Mutating an antibody Fv against a Bacteroidales DUF3127 protein

The target was a DUF3127 domain-containing protein from Bacteroidales: MEIKGKIIAVLPVRDGIGKTSGNEWKSREFVLETEESRPQSVCLQLMNANIDRYAVETGMTVHVKFDISARQWDNRWFNTLTAWEVTVIKDKEDVQS

The starting Fv, numbered sequentially along each chain, was: VH: QVQLQQSGADLVRPGASVKLSCTASGFTIANVFLHWVKQRPEQGLEWIGRILAKEGLIKYAPKFQDKATLTADTSSNTAYLQLSSLTSEDTAVYYCGRDSMFESWGQGTTLTVSS VL: DIVMTQSQKLMSTSVGDRVSITCKASQIVRLNVAWYQQKPGQSPKPLIYLASSRFTGVPDRFTGSGSGTDFTLTINNVQSDDLADYFCLQYYNKRSTFGAGTKLELK

Predicted structure:
């Protein structure tokens, strides 16, 4: 799945231990506002090595490739959107090095 | 463990240039937005700019556009702040910081510009 | 650029008090405000991000509030260890800006 928009929030890295695998994990969440005439906020996460591979900053416009999965908790279903590719759409305010 | 280690204090003459360093451990510096700030005792914190070296993205505050040059060296995992045409106004403590939230701060480098 | 104004430069308080430090943005910055503590001779320490969320390890007596343009850092049950300068930061756009700071001292 793919989405394009402007990053409006970035959260600190969180960590934990997977209940089933027992492996350490790291996650960085970010919120993207879509470019539609009625913008929507979409929360995505970068996992593990992808945190270091893909930088995210408030004010960036990005194209994101992601997967969706759902989990059940307390009789409710929650979606998780996991980004596996983030491509920066450069704007005129940045200076090329 | 995430750390930013800055170069030691420096004393330079007016008109010279200086290059301050910020070395990362626990992450790859080229893959994050690395920010620089200036602090003078009565002036508070001033944002200088930030660099994402992997993408070649550099942003400066207007005040520093003709004063500062941001670079990074991936092989040494080090970011640099170069300051040119130094004056007494450049006497300050300079910090590097990781990401726009400044989740991690370097310890600071004191620069003194004196004749 | 977006100006962050901390109207109080110096505040005097006593241990156990509640103190509120304000920060006003010249433009709407949504929730994209952070707060830092700085003690003499030290680098800034992160306290709050996204206006109200505490960084890991920050005591719960530090709370942040506000949205849009008006933001507040509240310190409940002030401790002597809370003597420091406090700065707000907006990171809404690519050109982040800091408030001038508020110094907190004990009476």
């Amino acid at each position: 799945m793919e989405i394009k928009g402007k990053i409006i929030a970035v959260l600190p890295v969180r960590d934990g231990i997977g209940k089933t695998s027992g492996n350490e994990w790291k996650s960085r969440e970010f919120v993207l506002e879509t470019e539609e005439s009625r913008p929507q906020s979409v929360c995505l996460q970068l996992m593990n090595a992808n945190i270091d591979r893909y930088a995210v900053e408030t004010g960036m416009t990005v194209h994101v490739k992601f997967d969706i999965s759902a989990r059940q908790w307390d009789n409710r279903w929650f979606n998780t959107l996991t980004a596996w590719e983030v491509t920066v759409i450069k704007d005129k305010e940045d200076v090329q090095s | 463990q995430v750390q930013l280690q800055q170069s030691g204090a420096d004393l330079v003459r007016p008109g010279a240039s200086v290059k301050l360093s910020c070395t990362a451990s626990g992450f790859t510096i080229a893959n994050v937005f690395l920010h620089w700030v200036k602090q003078r005792p009565e002036q508070g914190l001033e944002w200088i700019g930030r660099i994402l070296a992997k993408e070649g993205l550099i942003k400066y505050a207007p005040k520093f556009q003709d004063k500062a040059t941001l670079t990074a060296d991936t092989s040494s995992n080090t970011a640099y702040l170069q300051l040119s045409s130094l004056t007494s106004e450049d006497t300050a403590v300079y910090y590097c910081g990781r990401d726009s939230m400044f989740e991690s701060w370097g310890q600071g480098t004191t620069l003194t510009v004196s004749s | 650029d977006i100006v962050m104004t901390q109207s109080q430069k110096l505040m005097s308080t006593s241990v156990g008090d509640r103190v509120s430090i304000t920060c006003k943005a010249s433009q709407i910055v949504r929730l994209n405000v952070a707060w830092y503590q700085q003690k003499p001779g030290q680098s800034p320490k992160p306290l709050i991000y996204l206006a109200s969320s505490r960084f890991t390890g920050v005591p719960d007596r530090f709370t942040g509030s506000g949205s849009g343009t008006d933001f507040t850092l509240t310190i409940n049950n002030v401790q002597s260890d809370d003597l420091a300068d406090y700065f707000c930061l907006q990171y809404y756009n690519k050109r982040s800006t800091f408030g001038a700071g508020t110094k907190l001292e004990l009476k």

All structures and binding effects here were computed rather than measured, and may be mistaken.

The first mutant carried light-chain Y91T and Y92W, replacing tyrosines that only grazed target T58. The model suggested that the pair enhanced recognition, and it became the baseline. Light-chain W92 lay against target I8 while light-chain T91 stayed peripheral, so the larger ring may have helped, though contacts also shifted elsewhere.

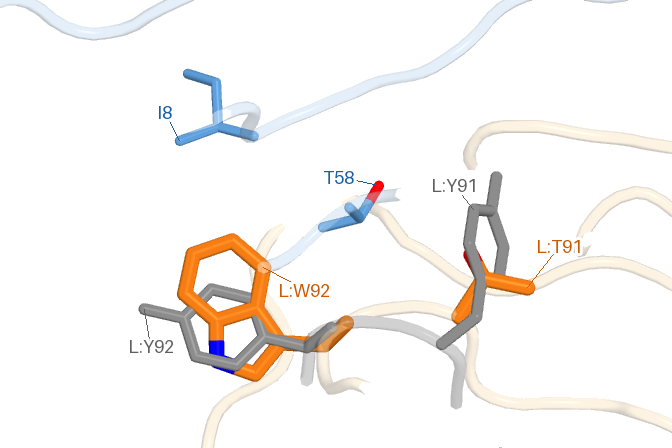
Light-chain Y92W and Y91T near target I8 and T58, with old side chains gray, new ones orange and target residues blue. Throughout, dashed lines are the polar contacts of just the one model drawn; only those that persist from model to model count as bonds in the text.

Heavy-chain F33W and I58N changed a ring nestled among target A55, V56, E57 and M60, and a residue brushing target Q96. This mutant was predicted to stick far worse than the baseline. The tryptophan kept only E57 and M60, suggesting that it fitted the patch poorly.

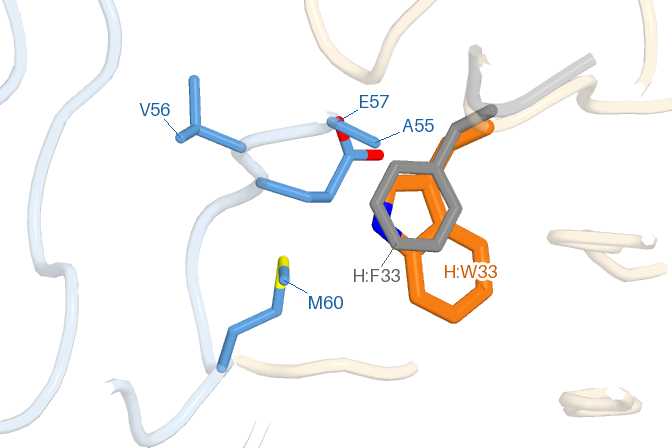
Heavy-chain F33W with target A55, V56, E57 and M60.

Heavy-chain I58P, beside target Q96, came with light-chain Y49W, where tyrosine rested on target P12. Together they were a large predicted loss for binding. The tryptophan added target L11, but the proline made no stable contact and its neighbors lost target R53 and K90, perhaps through distortion of CDR-H2.

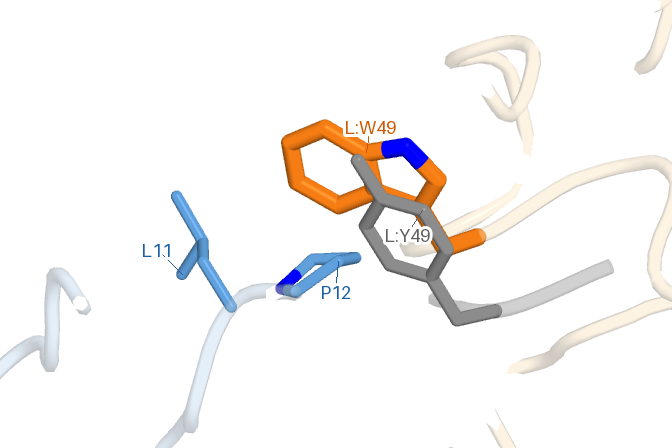
Light-chain Y49W with target L11 and P12.

Heavy-chain D99W and E103T replaced acids salt-bridged to target R28; the glutamate also touched target P12 and hydrogen-bonded to the V13 backbone. These CDR-H3 mutations weakened predicted binding. Neither replacement kept those contacts, and releasing that patch was the likely cost.

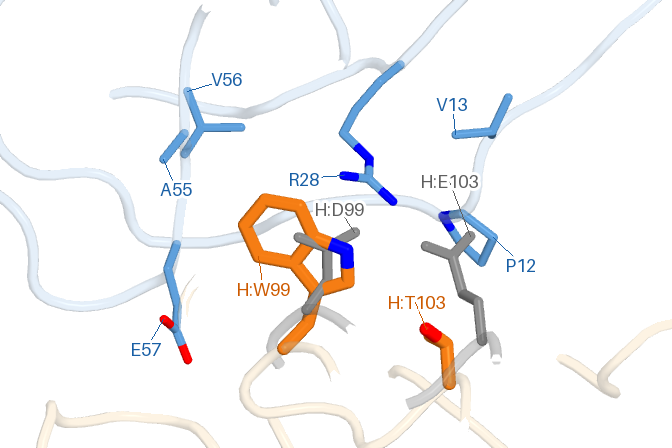
Heavy-chain E103T and D99W with target P12, V13, R28 and E57.

Heavy-chain N31G and M101T, at residues touching target D52 and P12 respectively, came with light-chain R95P and S96L, which lay off the interface. The model indicated improved recognition, and all four entered the baseline. Heavy-chain T101 met both target L11 and P12, while heavy-chain T28 took over contact with target D52. Either might have helped, as might a reshaped CDR-L3.

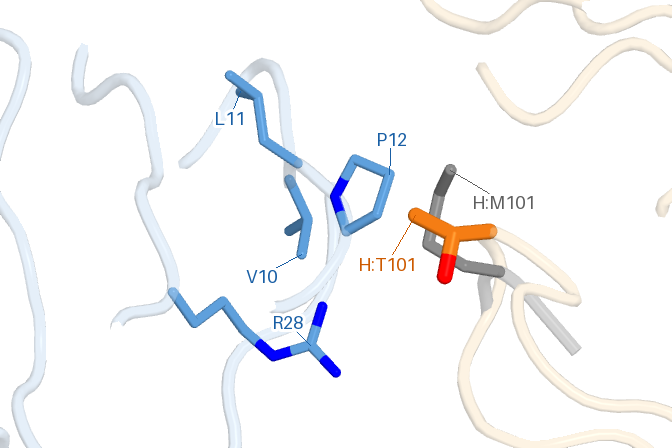
Heavy-chain M101T with target V10, L11, P12 and R28.

Heavy-chain R98K and D99G altered the salt-bridge partners of target D52 and R28, respectively. The Fv bearing them was expected to hold on far less well than the baseline. Neither new residue engaged the target; lysine may have lacked arginine's reach, and glycine may have loosened the loop.

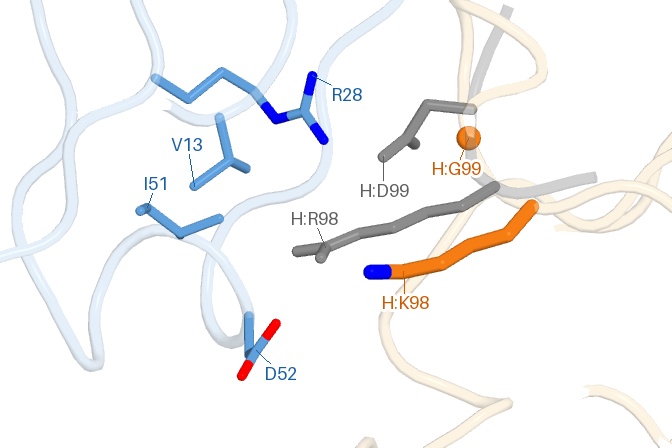
Heavy-chain R98K and D99G with target R28 and D52.

Heavy-chain F27L, K54D and R98S were combined with light-chain Y49I. On the target, the old residues respectively grazed D52, hydrogen-bonded to the R53 backbone, paired with D52, and covered L11 and P12. The set was a computed loss for binding. All three heavy-chain positions disengaged and the isoleucine kept only target P12, so the cost may have been shared.

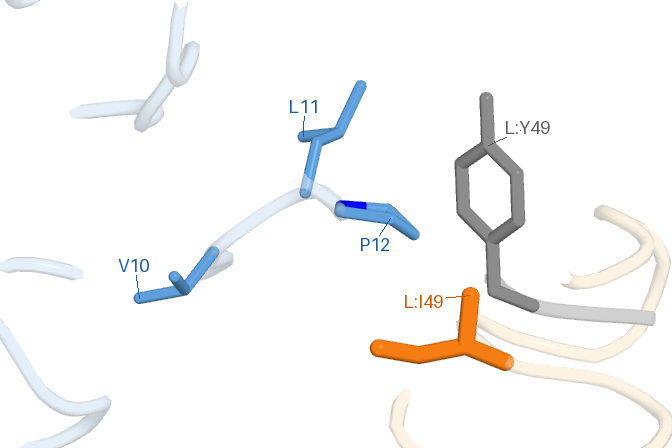
Light-chain Y49I with target V10, L11 and P12.

Next came heavy-chain R50Y, L52I and D99S with light-chain F55A. On the target, the arginine had bridged E57 and D94, the leucine touched A55, the aspartate paired with R28, and the phenylalanine covered P12. These CDR mutations greatly weakened modelled binding. Only the isoleucine preserved its role, and new hydrogen bonds to target E57 apparently could not compensate.

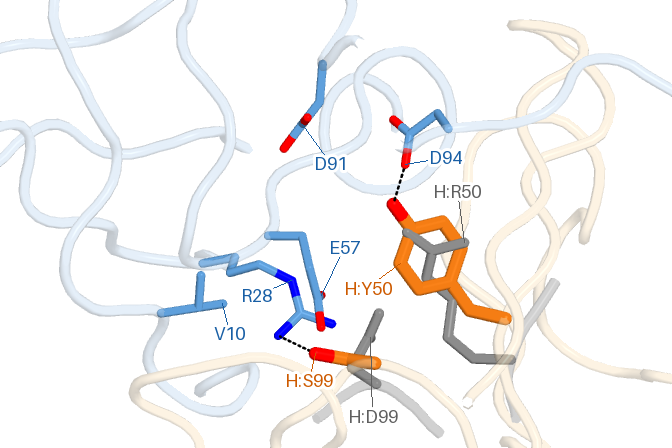
Heavy-chain D99S and R50Y with target R28, E57 and D94.

Heavy-chain F27L, F33M and R50K came with light-chain W92T. Their predecessors respectively met target D52 (faintly), the patch around V56, the E57/D94 pair, and I8 with T58. The model suggested much poorer recognition. Methionine and lysine each kept only target E57, and threonine lost target I8, pointing to a need for broad side chains that span neighboring residues.

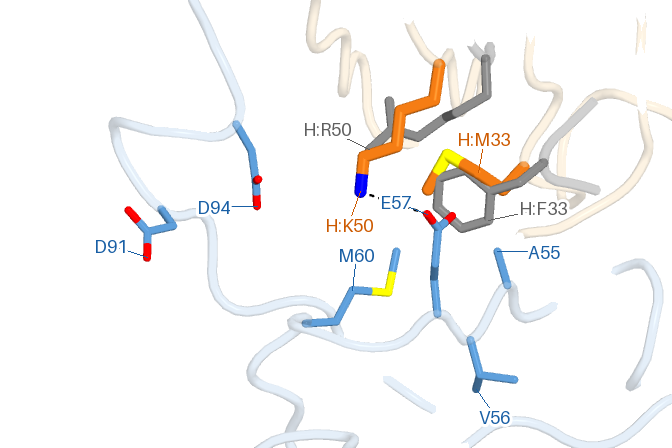
Heavy-chain F33M and R50K with target A55, V56, E57, M60 and D94.

Heavy-chain F27Y and L57P, near target D52 and against target D94 respectively, joined light-chain R30Y and F55W, where arginine had paired with target E33 and phenylalanine covered target P12. This mutant was predicted to stick much worse than the baseline. The Fv shifted on the target, and of the four only the tryptophan stayed in contact. The lost salt bridge or the proline's constraint could have contributed.

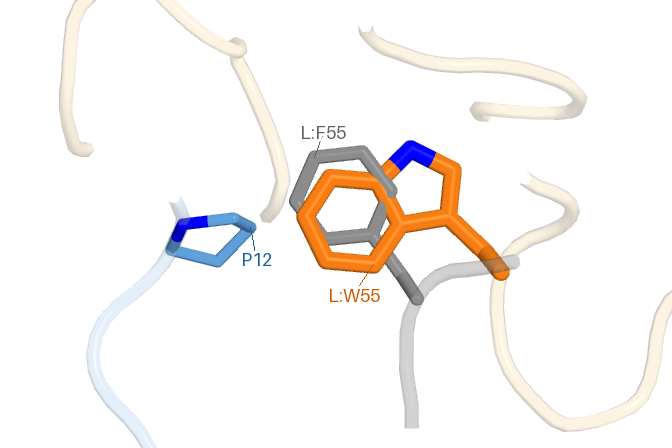
Light-chain F55W with target P12.

Heavy-chain T28N and E55K came with light-chain L31I and S53G. Only the threonine had made steady contact, including a backbone hydrogen bond to target D52. The combination was a predicted gain for binding and became the baseline. The asparagine merely skimmed D52 and the others remained out of contact, so the contacts did not explain the gain.

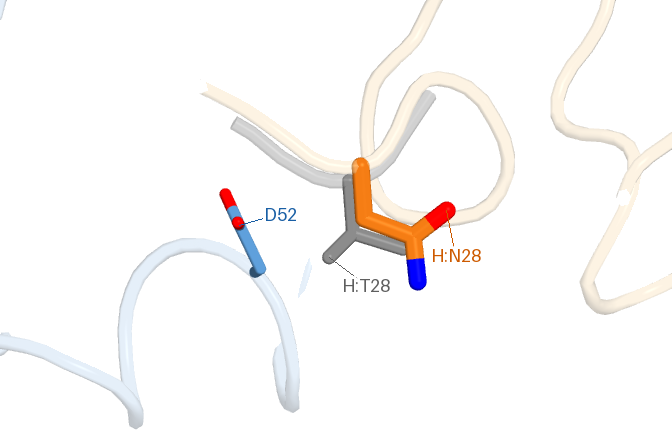
Heavy-chain T28N with target D52.

Heavy-chain K54N and L57M replaced a lysine hydrogen-bonded to the target R53 backbone and a leucine against target D94. These CDR-H2 mutations left predicted binding about as it was and were not kept. Methionine preserved its contact while asparagine lost the hydrogen bond, which was perhaps dispensable or offset by new contacts with target D52.

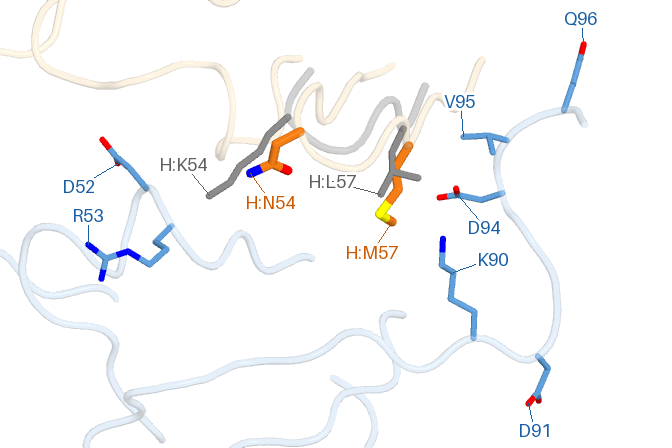
Heavy-chain L57M and K54N with target R53 and D94.

Heavy-chain L57Y, I58T and D99P changed residues then contacting target D94, the V95 backbone and R28, while light-chain K94F replaced a salt-bridge partner of target E57. In the model, these mutations hindered recognition. The three heavy-chain contacts faded, and phenylalanine lay against target E57 without balancing its charge; any of these could have mattered.

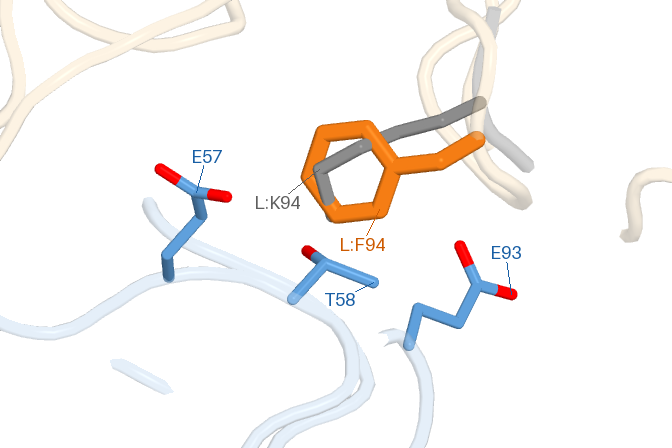
Light-chain K94F with target E57, T58 and E93.

Light-chain N32I and L50F replaced an amide hydrogen-bonded to the target I8 backbone and a leucine against target A9 and L11. The resulting Fv was expected to bind far worse than the baseline. Phenylalanine kept both contacts, but isoleucine could not form the hydrogen bond. That seemed the likelier cause, although crowding by the ring remained possible.

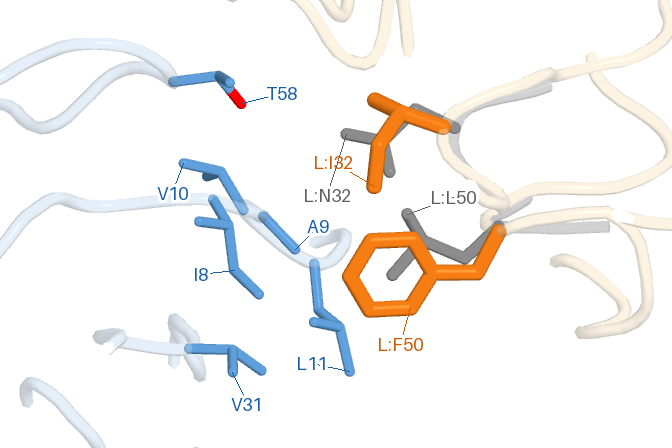
Light-chain L50F and N32I with target I8, A9 and L11.

Heavy-chain R50K, I58N, R98Q and T101N altered the respective partners of target E57/D94, V95, D52 and P12. They amounted to a predicted loss for binding. Heavy-chain N101 found a hydrogen bond to the target V10 backbone, probably too little to repay losses that included the salt bridges to target D94 and D52.

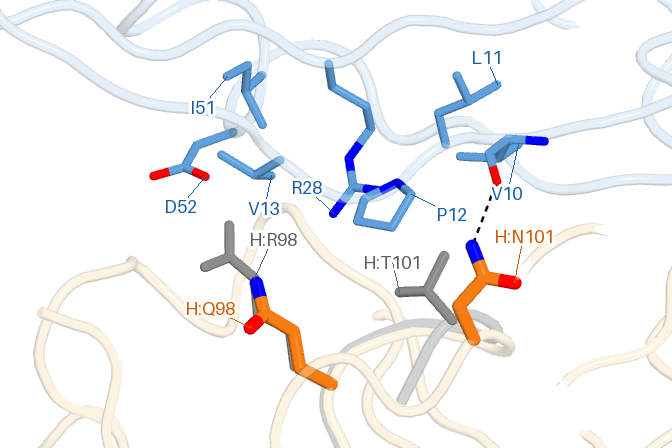
Heavy-chain T101N and R98Q with target V10, P12, R28 and D52.

Heavy-chain N28L and D99N changed a residue skimming target D52 and an acid paired with target R28. These CDR-H1 and CDR-H3 mutations left modelled binding essentially unchanged, and the baseline stood. The leucine's backbone hydrogen-bonded to D52, and the asparagine still lay against R28. Shape may therefore have mattered more than charge at heavy-chain 99, unless the added contacts masked a cost.

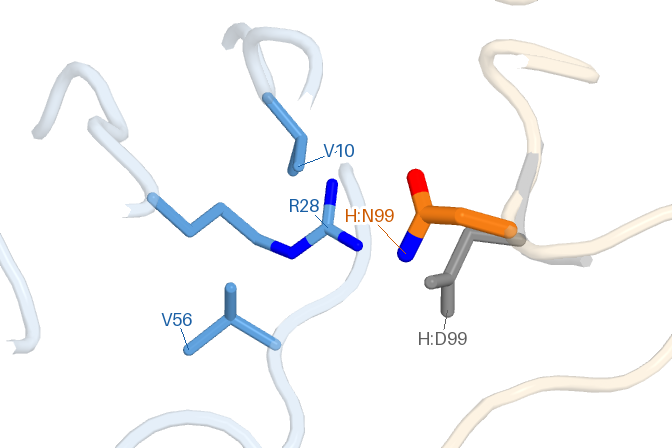
Heavy-chain D99N with target V10, R28 and V56.

The best design, predicted to bind far better than the start, carried heavy-chain T28N, N31G, E55K and M101T with light-chain L31I, S53G, Y91T, Y92W, R95P and S96L: VH: QVQLQQSGADLVRPGASVKLSCTASGFNIAGVFLHWVKQRPEQGLEWIGRILAKKGLIKYAPKFQDKATLTADTSSNTAYLQLSSLTSEDTAVYYCGRDSTFESWGQGTTLTVSS VL: DIVMTQSQKLMSTSVGDRVSITCKASQIVRINVAWYQQKPGQSPKPLIYLASGRFTGVPDRFTGSGSGTDFTLTINNVQSDDLADYFCLQTWNKPLTFGAGTKLELK

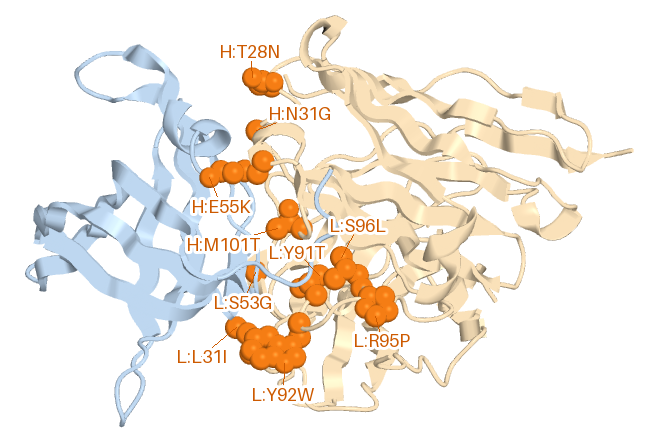
The whole final complex, with the target pale blue, the binder pale orange and side chains differing from the start as orange spheres.

Since every mutant combined mutations, individual preferences remained inferences. The predictions favored nonpolar cover along the target's I8 to P12 stretch, from light-chain W92, L50, Y49 and F55 and helped by heavy-chain T101, with light-chain N32 hydrogen-bonding to the backbone. They favored phenylalanine at heavy-chain 33 for the patch around target V56 and M60. Around these they preferred complementary charges: heavy-chain R50 for target E57 and D94, heavy-chain R98 for target D52, light-chain K94 for target E57, and light-chain R30 for target E33. Target R28 was best served by heavy-chain E103 together with aspartate or asparagine at heavy-chain 99.

The predictions disfavored combinations that replaced heavy-chain F33, exchanged the interface arginines even for lysine, removed the light-chain N32 amide, or put proline at heavy-chain 57, 58 or 99.